Designing a minibinder for a bacterial transcriptional repressor

The target is a transcriptional repressor from the Terrabacteria group, or possibly one domain of it.

Target sequence: MPRPSPVRDRVRDLVLSGSLHAWTIEELLARVRKDVATADYSTVFRAVSYLEEKSLIRRVDLGDGRGRYETADRHHDHVQCERCGRISESGTRCLLENAADKVSKATGYKILSHHLVFTGLCPECAVAG

The 63-residue starting binder: SDMDTIVGIYKAKLEEYARGNGIATVRLLSVVRRSEHDYTIYFMFRYKSGRLQLVRLFLTKER

Here is the predicted structure of the unmutated complex.
């Protein structure tokens, strides 16, 4: 059992609460530092690696070359802001329900992951005009 | 091909969504293979208002 750590505990809470969307380690570190100012990259990286090893989170490829993650048990769609490039959750239910099952039945191939990204404006860019 | 079948299944899901959401057409634009297992599939929604929206599907398949 890992030793108690405020950084590790904060990482677990942030990641598993569902408040972050397709996040990078750099984004997570910045968020953790709001509560634990001395948090370092290596401690955050190890905490993320532990959660991935336990299959509580998974890697996500959005085609941007960034190492991204999300919770392993969620299916959700994303909006990429056409102004700032930020990725957020669409707020809609998963449109791709049962699509992977239909692919398996029709072709025998297993779909390991699928994600939709809609073009739009994030709340900040939409409000700022 | 099997990829054409896979794309068709996903397009049909988008068309199902479109029928309830003011979207007149869903058009396949391209299929891009990014790696051995990873694809990006580009669609265009044309709204009944005439507005266009790019939609990307990121897909990883086992084989």
């Amino acid at each position: 059992m890992p030793r108690p750590s405020p950084v590790r505990d904060r990482v677990r809470d942030l990641v598993l609460s569902g408040s972050l969307h397709a996040w990078t380690i750099e984004e997570l570190l910045a968020r953790v530092r709001k509560d634990v100012a001395t948090a370092d990259y290596s401690t955050v990286f190890r905490a993320v690696s532990y959660l991935e090893e336990k299959s509580l989170i998974r890697r996500v490829d959005l085609g941007d070359g960034r190492g991204r993650y999300e919770t392993a048990d969620r299916h959700h769609d994303h909006v990429q802001c056409e102004r700032c490039g930020r990725i957020s959750e669409s707020g809609t239910r998963c449109l791709l329900e049962n699509a992977a099952d239909k692919v398996s039945k029709a072709t025998g191939y297993k779909i390991l992951s699928h994600h939709l990204v809609f073009t739009g404006l994030c709340p900040e860019c939409a409000v700022a005009g | 091909s099997d990829m054409d079948t896979i794309v068709g299944i996903y397009k049909a899901k988008l068309e199902e969504y479109a029928r309830g959401n003011g979207i007149a057409t869903v058009r396949l634009l391209s299929v891009v293979r990014r790696s051995e297992h990873d694809y990006t599939i580009y669609f265009m929604f044309r709204y009944k208002s005439g507005r266009l929206q790019l939609v990307r599907l990121f897909l990883t398949k086992e084989r």

The site combines a target strand, roughly K110 to T119, with a neighbouring helix and loops. The binder's third strand pairs with that strand, while its first helix lies against target L96, A99 and V103. All structures and binding effects here are computed, and none has been tested experimentally. Each mutant is made from, and compared with, the best binder so far, called the template.

Q: On the binder's third strand, T60 hydrogen-bonds to target S113 and touches L112, while E62 touches target K110 and L112. Is T to Y at position 60, with E to Q at position 62, a gain-of-affinity change?

A: No, predicted affinity is about unchanged, and the template stays. The side-chain bond to S113 and the packing against K110 go, but both positions keep their backbone hydrogen bonds, which probably matter more here.

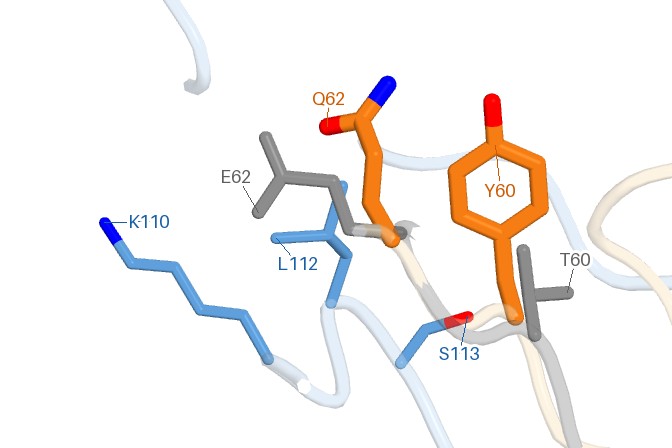
T to Y at position 60 and E to Q at position 62 near target K110, L112 and S113, with old side chains gray, new ones orange and target residues blue. Here and below, any dashes link polar atoms that lie close in one sampled model; some don't hold up in repeat predictions, and the text doesn't count them.

Q: The binder's helical K13 touches target L96, bonds to the E97 backbone and sits near the like-charged K102. What happens to binding with K to H at position 13?

A: Predicted binding stays level, so the edit is dropped. Histidine touches target L96, A99 and K102 and bonds to the A99 backbone instead. Easing the charge repulsion apparently brings no net benefit.

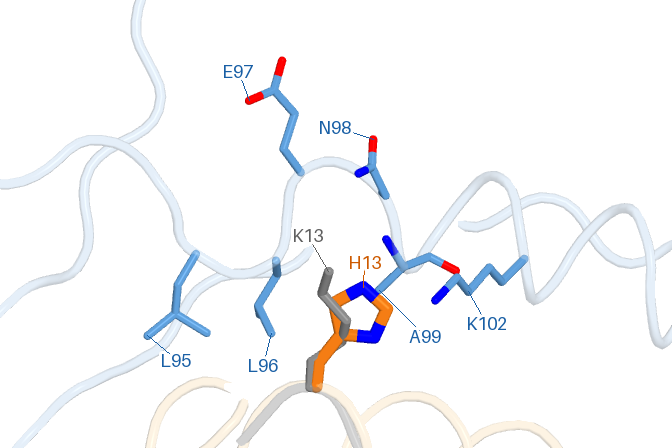
K to H at position 13, with target L96, E97, A99 and K102.

Q: In the binder's pairing strand, L54 makes backbone bonds to target T119, and L57 rests against target L116. What is the impact of L to V at position 54 with L to I at position 57?

A: Modelled binding strength is essentially unaffected, and neither edit is kept. V54 retains the backbone bonds, and I57 additionally reaches target L96. These similar nonpolar side chains seem to do much the same job.

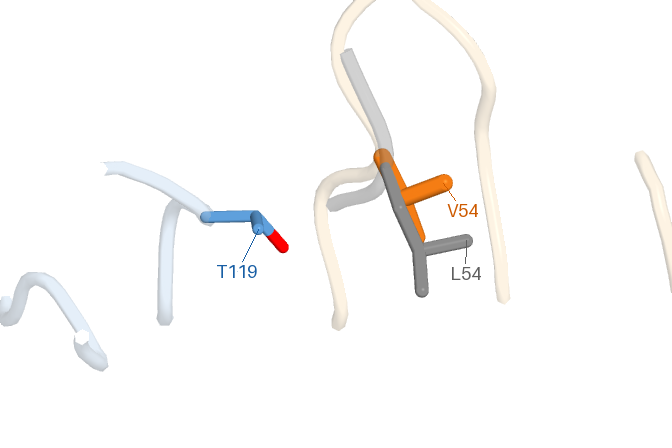
L to V at position 54, with target T119.

Q: The binder's helical T5 touches target T107, while A24, on its first strand, has no lasting target contact. Would T to I at position 5 with A to E at position 24 hurt its grip?

A: No, binding is expected to hold steady, and the template stands. I5 still meets T107 and E24 stays out of the interface, so the target probably sees little difference.

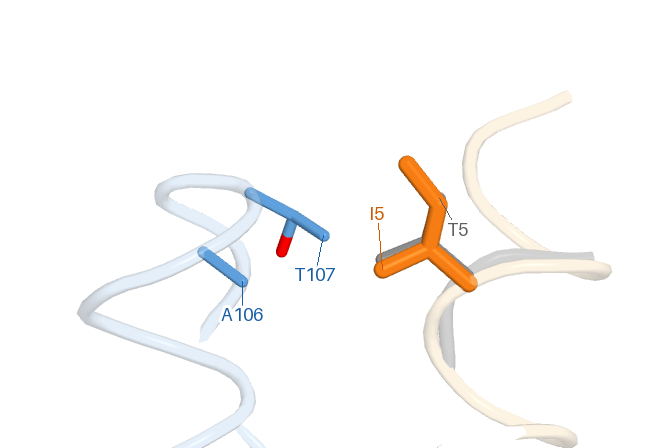
T to I at position 5, with target A106 and T107.

Q: Binder L54 holds target T119 through its backbone. Could you help me understand how L to N at position 54 affects recognition?

A: Predicted recognition looks essentially the same, so leucine remains. Asparagine keeps the bonds and also touches T119. A polar replacement serving equally well suggests that this position contributes mainly its backbone.

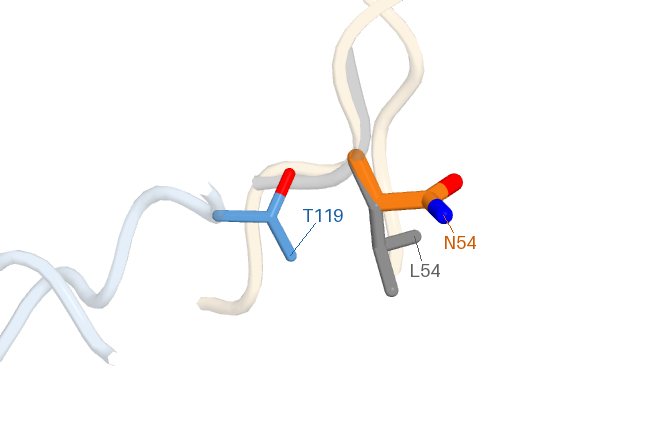
L to N at position 54, with target T119.

Q: The binder's helical I6 touches target V103, and its strand residue F58 touches target L62, G63 and V117. With I to M at position 6 and F to I at position 58, does it become less sticky?

A: No, it is predicted to become stickier, and this mutant becomes the template. M6 reaches target Y109 as well as V103, and binder M3 gains a backbone bond to Y109. I58 gives up V117 but keeps its backbone pairing with target H115. Flexible methionine may seat the helix better, and branched isoleucine suits a strand, but neither can be credited separately.

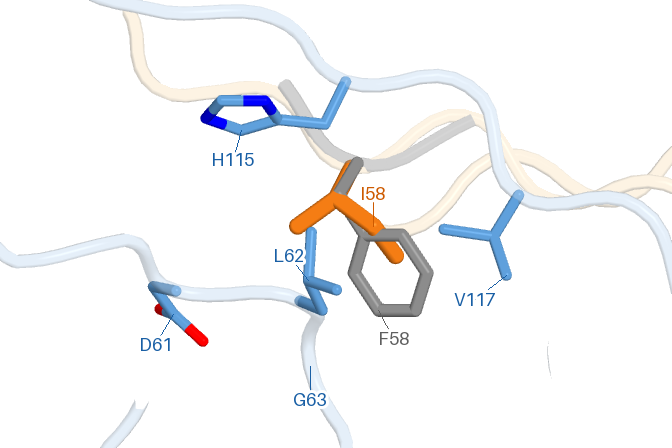
F to I at position 58, with target L62, G63, H115 and V117.

Q: Binder L54 pairs with target T119, while R56 hydrogen-bonds to target Q80 and both pairs with and leans against V117. Does L to Y at position 54 with R to Q at position 56 gain affinity?

A: No, it reduces predicted affinity and is set aside. Backbone pairing survives, but Q56 loses the Q80 bond and the V117 packing. Since position 54 tolerates other residues, losing arginine's reach is the likelier cause, though the bulky tyrosine may contribute.

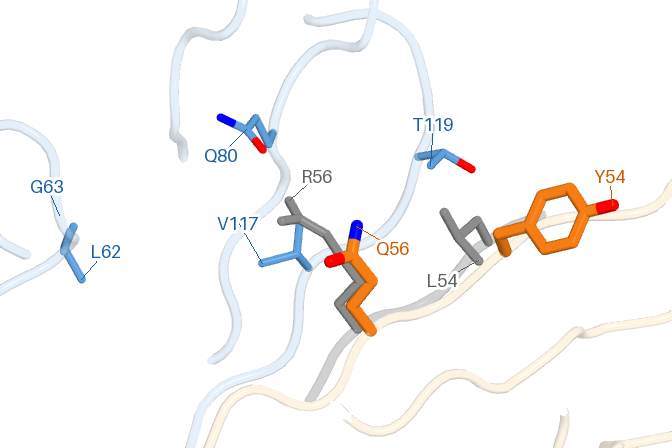
R to Q at position 56 and L to Y at position 54, with target Q80, V117 and T119.

Q: The binder's helical Y10 sits among target L96, A99, V103 and H114, hydrogen-bonding to H114, and its strand residue K61 touches target Y109. What happens to binding with Y to M at position 10 and K to E at position 61?

A: Predicted binding deteriorates sharply, and both edits are discarded. The model cannot place the binder reliably, so there are no new contacts to read. One edit reshapes a pocket contact and the other reverses a charge; either, or their combination, could be responsible.

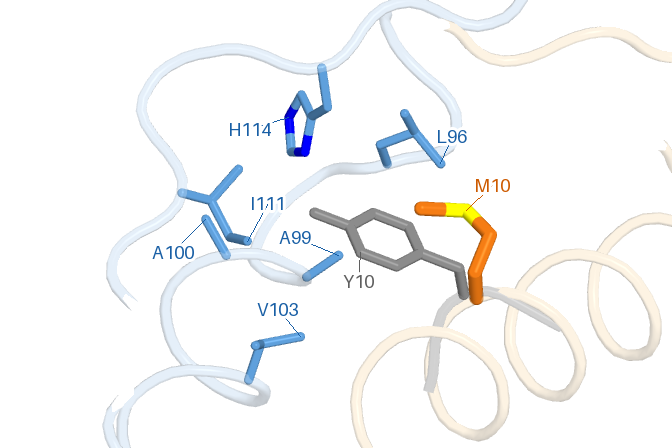
Y to M at position 10, overlaid on the template's pose, with target L96, A99, V103 and H114.

Q: Binder V55, in the pairing strand, touches target L116 and F118. What does V to L at position 55 do to binding strength?

A: Computed binding strength increases, making this the new template. Leucine meets the same partners, and neighbouring binder L54 now touches target T119. The extra carbon probably fills this nonpolar patch more snugly.

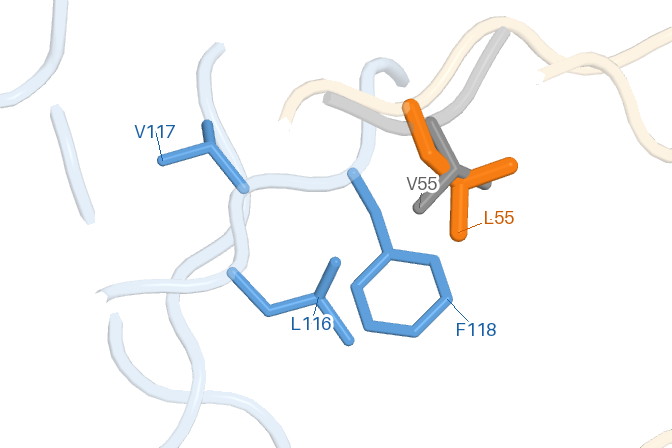
V to L at position 55, with target L116, V117 and F118.

Q: The binder's helical I9 touches target K102 and V103, and L54 both pairs with and touches target T119. Would I to V at position 9 with L to I at position 54 weaken its hold?

A: No, predicted binding is about the same, and the template is retained. V9 adds target A99, while I54 keeps only the backbone bonds. These small changes in nonpolar shape appear easy to accommodate.

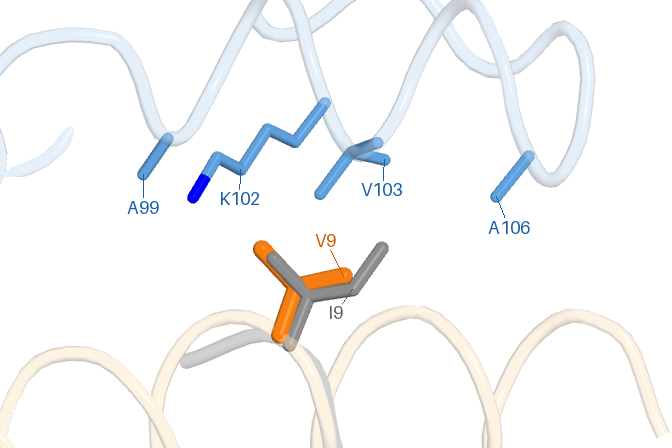
I to V at position 9, with target A99, K102 and V103.

Q: In the binder's strand, Q53 touches target F118 and bonds to the T119 backbone, while R56 bonds to target Q80, L62 and V117. How do Q to D at position 53 and R to H at position 56 affect recognition?

A: Recognition suffers in the model, so neither is adopted. The short, charged D53 makes no stable contact, and H56 keeps L62 and V117 but loses Q80. Both weakened mutants at position 56 lack that bond, which suggests it matters, although each carries a second edit.

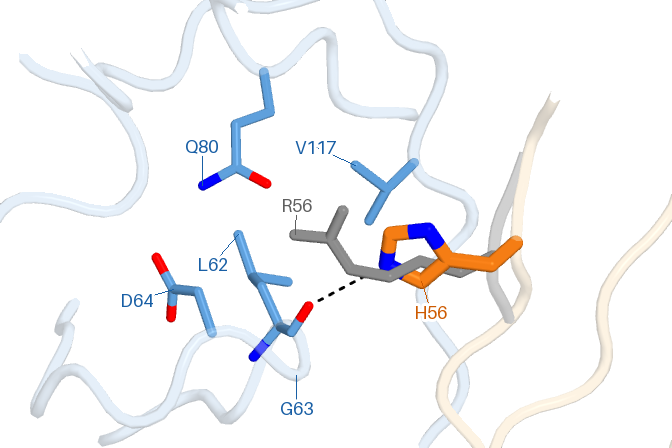
R to H at position 56, with target L62, Q80 and V117.

Q: Binder Y10 occupies the pocket formed by target L96, A99, V103 and H114. With Y to R at position 10, does the binder become less sticky?

A: Yes, far less sticky by prediction, and tyrosine stays. No dependable bound arrangement emerges. Burying a positive charge among mostly nonpolar side chains is probably too costly.

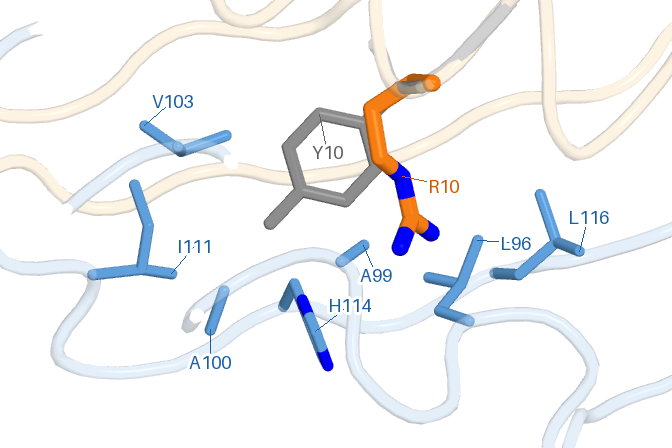
Y to R at position 10, overlaid on the template's pose, with target L96, A99, V103 and H114.

Q: Near the end of the binder's strand, K61 touches target Y109, and E62 touches target K110 and L112. Is K to L at position 61 with E to R at position 62 an affinity gain?

A: No, modelled affinity is about unchanged, and the pair is dropped. L61 still meets Y109, while R62 keeps only its backbone pairing with K110. Neither original charge seems essential.

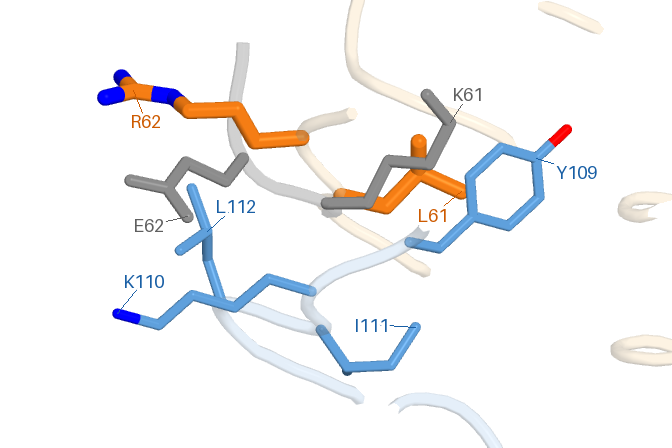
E to R at position 62 and K to L at position 61, with target Y109, K110 and L112.

Q: Binder Y10 fills its pocket and bonds to target H114, while E62 lies against target K110 and L112. What happens to binding with Y to M at position 10 and E to R at position 62?

A: Predicted binding improves, and this mutant takes over as the template. M10 touches target L96 and A99, giving up V103 and H114, while R62 pairs with K110 and touches L112. Binder L14 and L57 now also meet L96, so the slimmer methionine may allow a repacking around it, though neither edit is isolated. The result also casts suspicion on glutamate at 61 in the earlier methionine mutant, which had a different template.

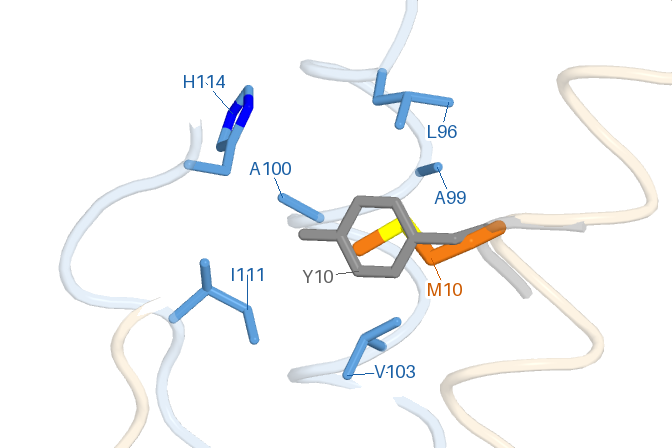
Y to M at position 10, with target L96, A99, V103 and H114.

Q: The binder's helical L14 touches target L96, and its terminal R63 touches target G108 and Y109. What is the impact of L to F at position 14 with R to Q at position 63?

A: Predicted binding strength decreases greatly, with no trustworthy placement of the binder, so the template stays. Phenylalanine may crowd the cluster around L96, or glutamine may anchor the tail poorly; the two cannot be separated.

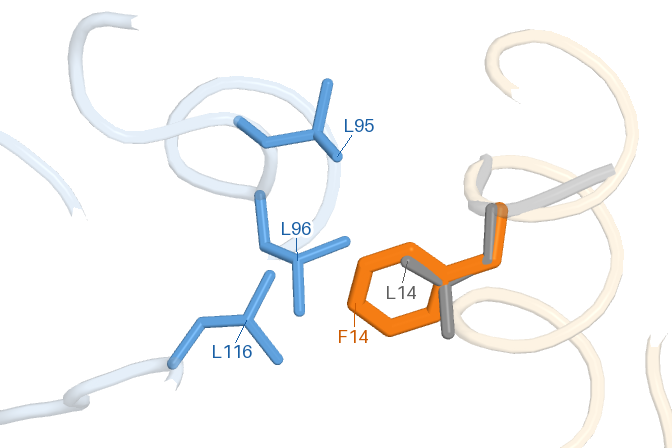
L to F at position 14, overlaid on the template's pose, with target L95, L96 and L116.

Q: The binder's helical Y17 rests against target L95. Would Y to F at position 17 hurt its grip?

A: Yes, it is predicted to weaken binding severely, and the edit is not kept. The model no longer settles on a bound position. Only a hydroxyl is removed, and it has no identified hydrogen bond to the target, so the contacts do not explain the result.

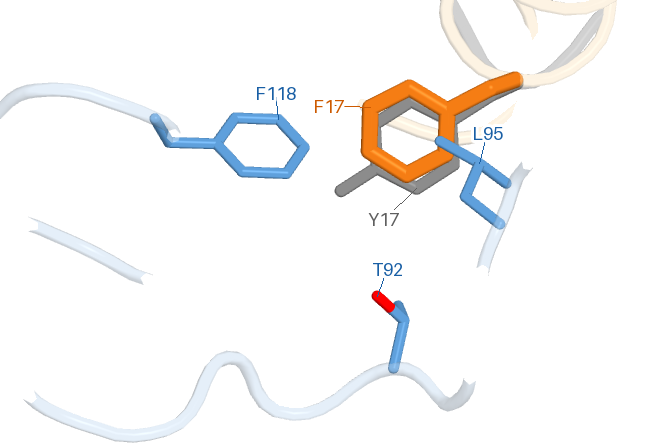
Y to F at position 17, overlaid on the template's pose, with target T92, L95 and F118.

The best design overall carries I to M at position 6, Y to M at position 10, V to L at position 55, F to I at position 58 and E to R at position 62. It is predicted to bind far better than the starting binder, with a confidently modelled interface.

Final sequence: SDMDTMVGIMKAKLEEYARGNGIATVRLLSVVRRSEHDYTIYFMFRYKSGRLQLLRLILTKRR

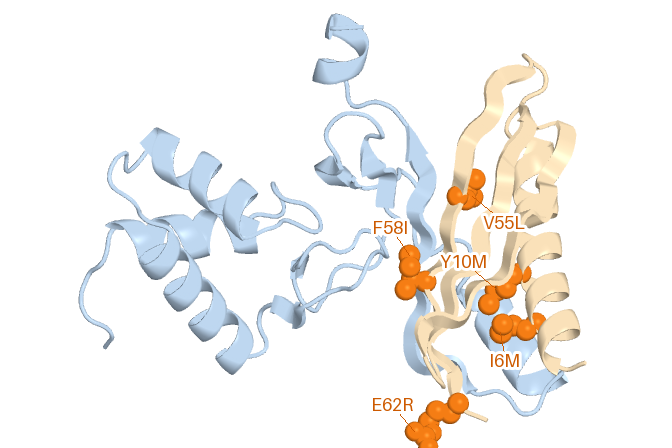
The whole final complex, with the target pale blue, the binder pale orange and the side chains that differ from the start as orange spheres.

For this target, the predictions favor a binder strand whose backbone pairs with the target's through binder positions 54, 56, 58, 60 and 62. Side chains at 54, 60 and 62 have considerable freedom. Leucine at 55 suits target L116 and F118, and isoleucine at 58 sits well by the target's L62 loop. Long polar side chains appear useful at 53 and 56, with glutamine reaching the target's T119 backbone and arginine reaching its Q80.

On the binder's helix, the predictions favor methionine at 6 and 10, a branched nonpolar residue at 9, leucine at 14 and tyrosine at 17, together covering target L95, L96, A99, V103 and Y109. They argue against arginine at 10 and phenylalanine at 17. Less certainly, because these come only in paired edits, they also discourage shorter side chains at 53 and 56, glutamate at 61, and phenylalanine at 14 combined with glutamine at 63.